Researcher: The target is ABC-three component system middle component 2 from Proteus mirabilis, possibly one domain of it.
Target sequence: MGEIMKKINMENPFNNNIEYGLRAILLLQAMYPKKCDLDLLSYLDYIVVHSGDFDQELCSLHAPIPNRKNEVFIRRSLLENGLKLYSNYCFVKPIYEPNGIFYELTEECEPFLDSLSEEYTKQVKLRAKWVVEKYSLMNLKELKEELKNTTEPVSSEIAFHMSISKEER
Starting binder, a 78-residue minibinder: MSSKRDEKISIIFILDFVNLVRKGKFKNEKDALKSLASKDDETEKYIGEILDDDEVAKRDVDMKKGLLKIVKIILKKR

The two are predicted to dock like this:
Amino acid sequence: MGEIMKKINMENPFNNNIEYGLRAILLLQAMYPKKCDLDLLSYLDYIVVHSGDFDQELCSLHAPIPNRKNEVFIRRSLLENGLKLYSNYCFVKPIYEPNGIFYELTEECEPFLDSLSEEYTKQVKLRAKWVVEKYSLMNLKELKEELKNTTEPVSSEIAFHMSISKEER
Amino acid sequence: MSSKRDEKISIIFILDFVNLVRKGKFKNEKDALKSLASKDDETEKYIGEILDDDEVAKRDVDMKKGLLKIVKIILKKR
């Protein structure tokens, strides 16, 4: 039957949930035993897919994206929905604490991740290990500052806007 | 690029399989795999390679091992 092919050709939300949830889970695997909230996962995922902006020896997995307010919101939402998808299959569970909601992998998740052998997953795993080694000692506040200092400079974005037609806000 | 699509296909297959195992009343992981393999040609091809030893099945060893481990954990927790 073509049921699997139908899901691949399905609406973008399901397809996106598979992809973003996979990266979130791989980041959680690399971060173990440190727990992650959604905000930390969002910043780490940005660095993983744009790794070429942070290390000269890595290639980015995604095309460059202007630093827009909507992109940050969209990424966080996609990661949350991805985690919800895998939580429904009992591969991840939320942990509710007084200071927020954190995520951890279930026992089933390790053999699930070990069964994924395509090059894409290998390349994400490599970058997840790299980003954790580079940034794992930073708290969220420090990571936000580092991201601001290391990504495309604001002056480049401003100059880019000055050279092209300006969008209404 | 095709490796991202191929991985998504593998994930969807595993998620659908996991869902069937959780909803079904299978005694063991091999019984569940055989039941899923009999449902359609695309699923039968993929699952048949997991259950049978041949040259193609060797290329999917990681997938076969992973699926069996996942199903064992699911059935054990029942």
The structures and binding effects discussed here are computed, not measured, so none of them is an experimental result. Trial 1 is the mutation F13Y, in helix 1 of the binder. What does F13 touch, and what does the change do?

Modeller: F13 rests against the target's I4. The predicted effect of F13Y is positive, so Y13 joins the template. The tyrosine keeps the I4 contact, while the binder's E7 loses a hydrogen bond to the backbone of the target's S117. The contacts don't explain the gain.

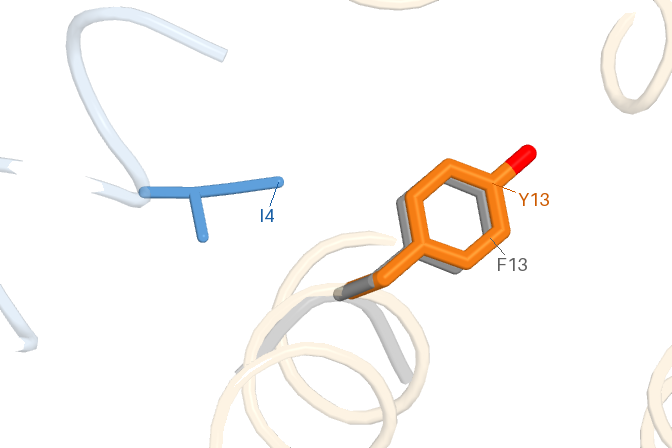
F13Y beside the target's I4, with the old side chain in gray, the new one in orange and the target in blue. The close-ups each come from a single predicted structure, whose polar contacts are dashed; some don't hold up in repeat predictions, and the text doesn't count them.

Researcher: Trial 2 joins three mutations, E7T/V18W/K69R. E7 touches the target's L116, E118 and T121, with hydrogen bonds to T121 and the backbone of E118. V18 is only marginally in contact with Y89 and F91, and K69, in helix 4, lies against P111.

Modeller: The combination is disfavored by the calculation, and the template stays as it is. W18 does settle on Y89 and F91, and R69 forms salt bridges with the target's E110 and D114. T7, however, keeps no hydrogen bond and reaches only E118 and Y120. The shorter side chain may be the weak point, but the three changes can't be separated.

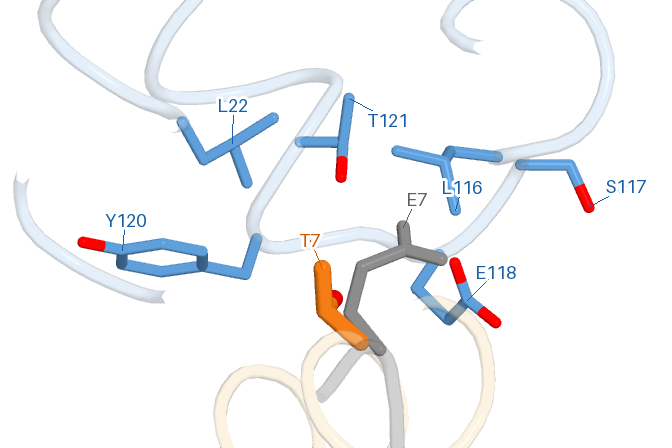
E7T near the target's L22, L116, S117, E118, Y120 and T121.

Researcher: Trial 3 changes position 7 alone, with E7Y. The same glutamate contacts are at stake. Does a large aromatic do any better there?

Modeller: Predicted binding is about the same, so the mutation isn't carried forward. Y7 lies against the target's L22, E118 and Y120, without E7's hydrogen bonds. The new surface contact probably offsets the lost polar ones.

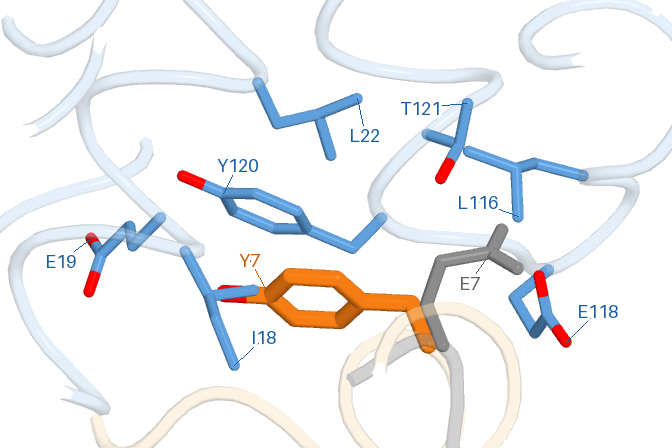
E7Y near the target's I18, E19, L22, L116, E118, Y120 and T121.

Researcher: Trial 4 is L15I/M63N. L15, in helix 1, sits on the target's Y89 and F91. M63, in helix 4, only grazes S115. Leucine to isoleucine looks mild.

Modeller: The calculation gives a large predicted loss, and the template is unchanged. The model can't place this variant reliably, so no new contacts can be read. Isoleucine is as greasy as leucine but differently shaped, which may matter against two aromatic rings. M63N could equally be responsible.

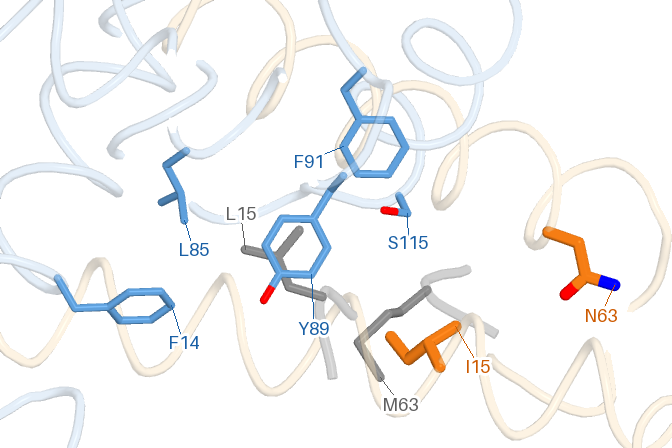
L15I and M63N laid onto the template's pose, with the target's F14, L85, Y89, F91 and S115.

Researcher: Trial 5 is K8V/V18Y/K69F. K8 touches the target's I8, N15, I18 and E19, with a hydrogen bond to N15 and a salt bridge to E19. V18 and K69 are as before.

Modeller: Predicted binding is weaker, and none of the three is kept. V8 still touches N15, I18 and E19 but can't make the salt bridge. Y18 gains contact with Y89 and a hydrogen bond to its backbone, and F69 stays on P111. Losing the positive charge beside E19 is a plausible cause, though not an isolated one.

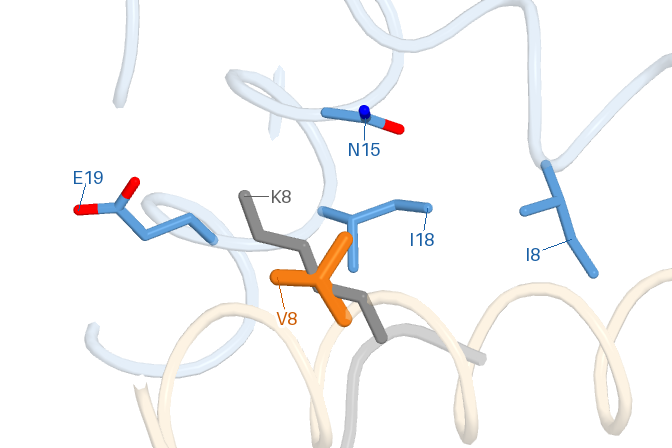
K8V near the target's I8, N15, I18 and E19.

Researcher: Trial 6 is D6V/D62S. D6, in helix 1, lies against the target's E118, so two negative charges sit close together. D62, in helix 4, is at the edge of contact with S115.

Modeller: The pair is favored by the calculation, and both mutations enter the template. V6 still touches E118, now without a charge of its own, and S62 forms hydrogen bonds to the backbone of D114 and S115. Relief of the repulsion at E118 is a likely reason, but S62 may contribute as well.

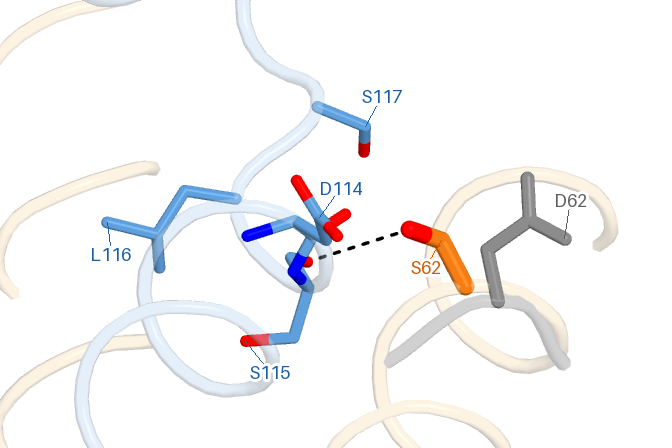
D62S near the target's D114, S115, L116 and S117.

Researcher: Trial 7 is E7Q/I9V/K58E. E7 has the contacts already described. I9 rests on the target's I4 and I8, and K58, in helix 4, has no steady contact.

Modeller: There is a predicted gain, and all three join the template. Q7 touches L22 and E118 and keeps a hydrogen bond to T121. V9 retains only I8. E58 reaches S117 and forms a salt bridge with the target's K122. That new charge pair, and one less negative charge near E118, both fit the result, but the trial doesn't say which mutation matters.

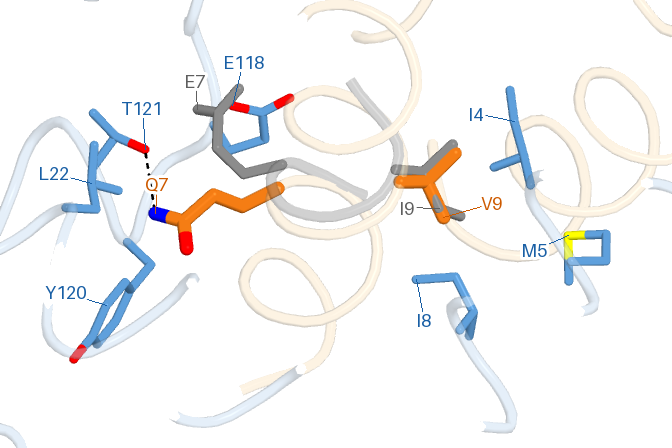
E7Q and I9V near the target's I4, M5, I8, L22, E118, Y120 and T121.

Researcher: Trial 8 is R22K, in helix 1. R22 touches the target's C90, hydrogen-bonds to the backbone of Y89 and forms a salt bridge with E108. Can lysine stand in?

Modeller: The calculation sees no real difference, so R22 stays. K22 is only loosely near N88, Y89 and C90, with no defined salt bridge. Keeping the positive charge near E108 may be enough to hold the predicted level.

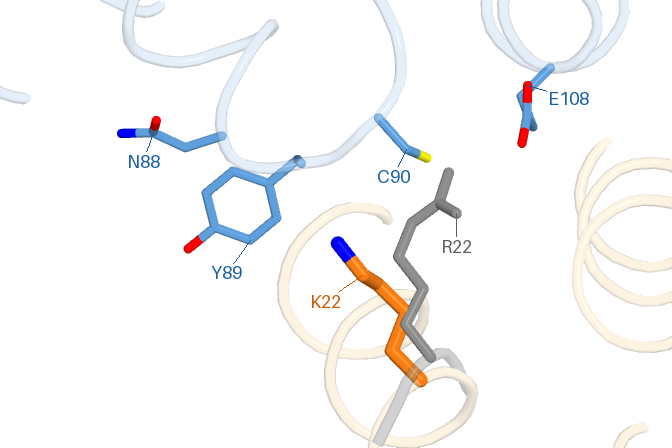
R22K near the target's N88, Y89, C90 and E108.

Researcher: Trial 9 is S38K/R59L/I70L. S38, in a loop, has no steady contact. R59, in helix 4, forms a salt bridge with the target's E118, and I70 sits on F91, P111 and F112.

Modeller: Predicted binding is much weaker, and the template is kept. L70 holds all of I70's contacts and adds E108, while K38 still touches nothing steadily. L59 has no steady contact either, so the lost salt bridge to E118 is the most visible damage, though the three came together.

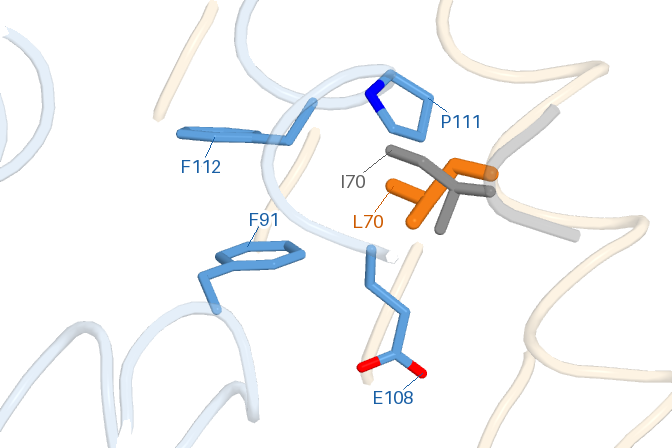
I70L near the target's F91, E108, P111 and F112.

Researcher: Trial 10 is K4E/K8P/L15G, all in helix 1. K4 touches the target's E19 and Y120 and forms a salt bridge with E19. K8 now touches only N15, and L15 still covers Y89 and F91.

Modeller: The predicted loss is large, and nothing is carried forward. The variant has no dependable modelled placement. Each change has a possible cost: a negative charge facing E19, a proline within a helix, and a missing greasy side chain. Their shares can't be told apart.

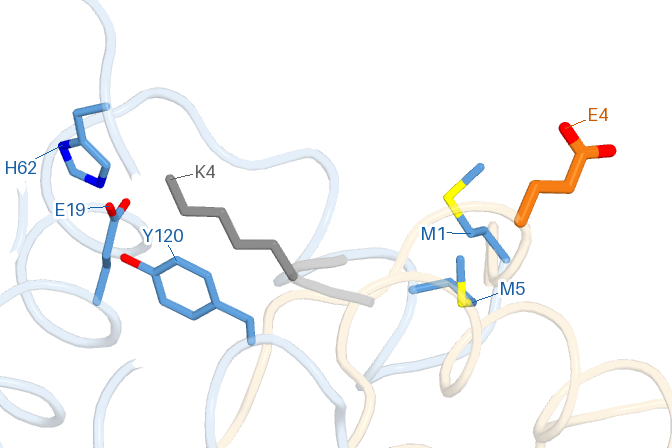
K4E laid onto the template's pose, with the target's M1, M5, E19, H62 and Y120.

Researcher: Trial 11 is D16Q/R22V/E42Q. D16 forms a salt bridge with the target's K7. R22 keeps its contacts with Y89, C90 and E108. E42, in helix 3, touches M1 and M5 and hydrogen-bonds to the backbone of G2.

Modeller: This too is strongly disfavored by the calculation, so the template stands. Again the binder can't be placed with any certainty. All three mutations remove a charge, and two of those charges were in salt bridges, which may be why the modelled interface fails.

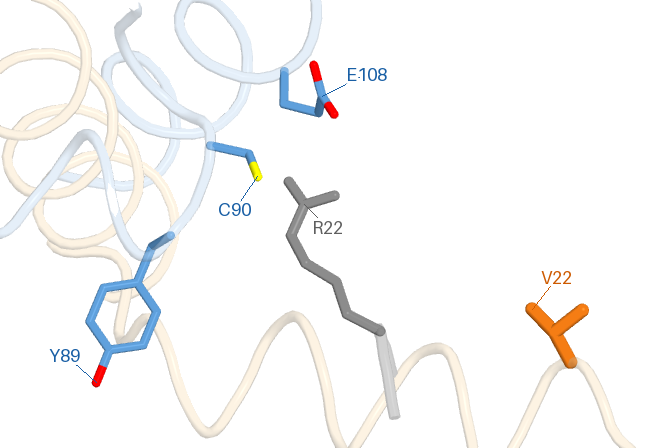
R22V laid onto the template's pose, with the target's Y89, C90 and E108.

Researcher: Trial 12 is R5E/R59L. R5 only skims the target's I8, and R59 has its salt bridge with E118.

Modeller: The predicted effect is strongly negative, and both mutations are dropped. E5 has no steady contact, and L59 is just within reach of S117 and E118. An uncharged leucine can't pair with E118, which may account for much of the loss, but R5E isn't ruled out.

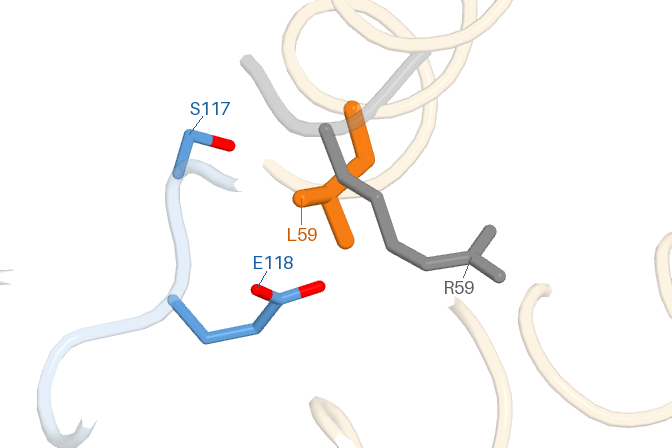
R59L near the target's S117 and E118.

Researcher: Trial 13 is K4Y/I11M. K4 has its contacts with E19 and Y120, including the salt bridge. I11 is buried among the target's I18, L22, Y86, F112 and L116.

Modeller: A large predicted loss, with the template unchanged. M11 touches the same five residues, and Y4 still lies against E19 and Y120. What visibly goes is the salt bridge to E19, so the missing charge is a reasonable suspect. A poorer fit of M11 remains possible.

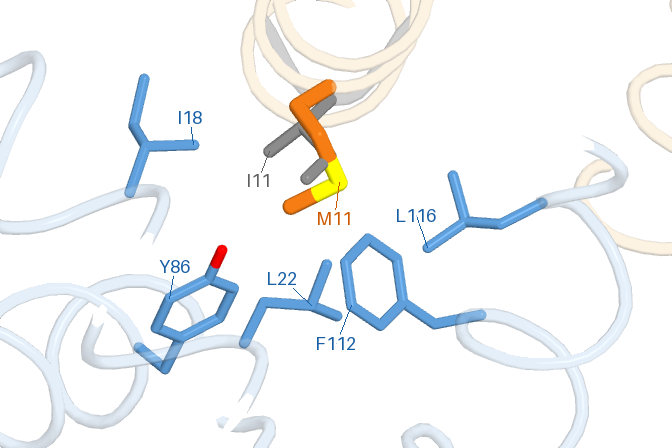
I11M near the target's I18, L22, Y86, F112 and L116.

Researcher: Trial 14 is I12P/R59P/I73Y. I12 fills a greasy patch formed by the target's I4, K7, I8, F14 and I18. R59 pairs with E118, and I73, in helix 4, touches E107 and E108.

Modeller: Predicted binding falls sharply, and none of the three is adopted. The whole pose shifts: P12 keeps only I18, P59 has no steady contact, and Y73 adds P111 to its old partners. Proline tends to disrupt helices, and here there are two, so that is the likeliest cause.

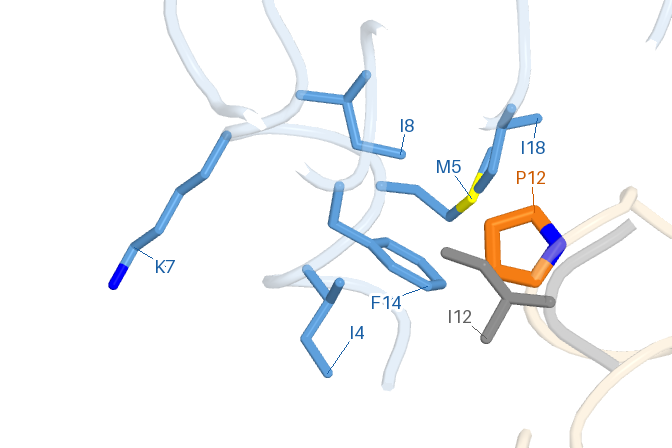
I12P near the target's I4, M5, K7, I8, F14 and I18.

Researcher: Trial 15 is K8W alone. K8 touches the target's N15. Would a large aromatic make more of this spot?

Modeller: It does make more contacts, with I18, E19, L22 and Y120, yet the mutation brings a predicted loss and K8 stays. Meanwhile the binder's K4 no longer rests on E19, and S10 loses its hydrogen bond to E118. The bulk of tryptophan may be disturbing its neighbours.

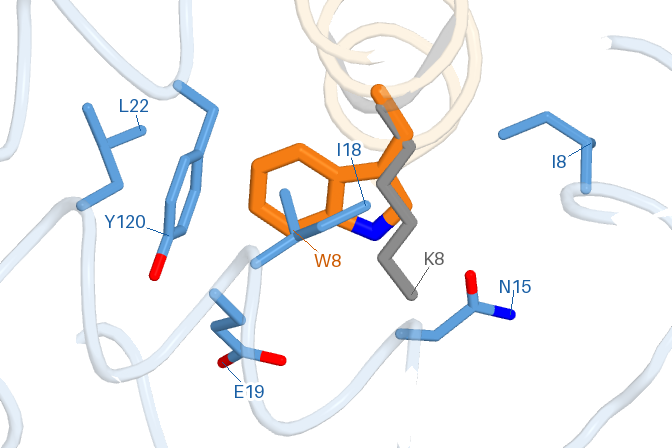
K8W near the target's I8, N15, I18, E19, L22 and Y120.

Researcher: Trial 16 is R22Y, also alone. It puts R22's contacts with Y89 and C90, and its salt bridge with E108, to the test.

Modeller: The calculation rates it far weaker, and the template keeps R22. The model finds no reliable placement for the variant. Tyrosine can form hydrogen bonds but carries no positive charge to offer E108, which fits both this result and the tolerance of R22K.

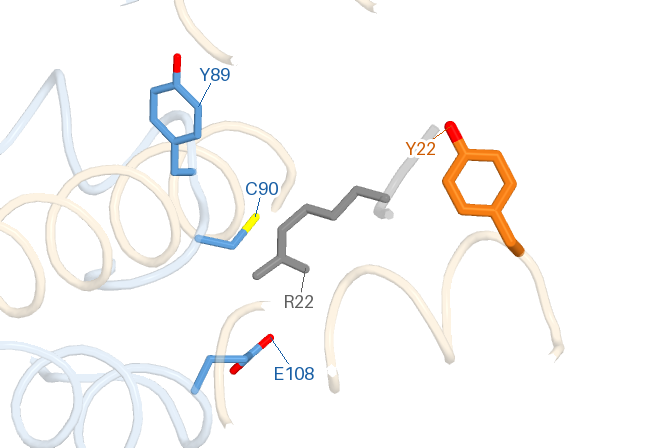
R22Y laid onto the template's pose, with the target's Y89, C90 and E108.

Researcher: Which design is the overall best, then?

Modeller: The template from trial 7, carrying F13Y, D6V/D62S and E7Q/I9V/K58E. Its predicted binding is far stronger than the starting design's.
Best design: MSSKRVQKVSIIYILDFVNLVRKGKFKNEKDALKSLASKDDETEKYIGEILDDDEVAERDVSMKKGLLKIVKIILKKR

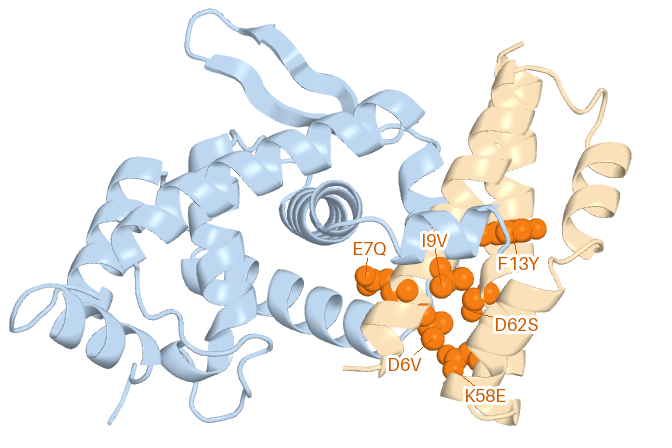
The whole complex, with the target in pale blue, the binder in pale orange and the side chains that differ from the start as orange spheres.

Researcher: What does this target want from a binder?

Modeller: The predictions favor a greasy face on helix 1, with I11, I12 and L15 covering the target's I18, L22, F112, Y89 and F91, and I70 of helix 4 adding to it. Every replacement tried at these positions was in a losing combination, so keeping them is prudent rather than proven.

Around that face, charge should complement the target. R22 has the clearest evidence: lysine is tolerated, while tyrosine alone is heavily disfavored. K4 facing E19 and R59 facing E118 look important too, though they were only changed alongside other residues. Near E118, an uncharged residue at position 6 appears in a favored pair, as E58 opposite K122 does in a favored trio.

Position 7 is more flexible: tyrosine is neutral, and glutamine belongs to a favored set. At position 8, keep lysine, since tryptophan alone is disfavored despite its extra contacts. Tyrosine at 13 is favored on its own, for reasons the contacts don't reveal.

The things to avoid are prolines within the helices, negative charge facing E19 or E118, and the assumption that more contact means stronger predicted binding.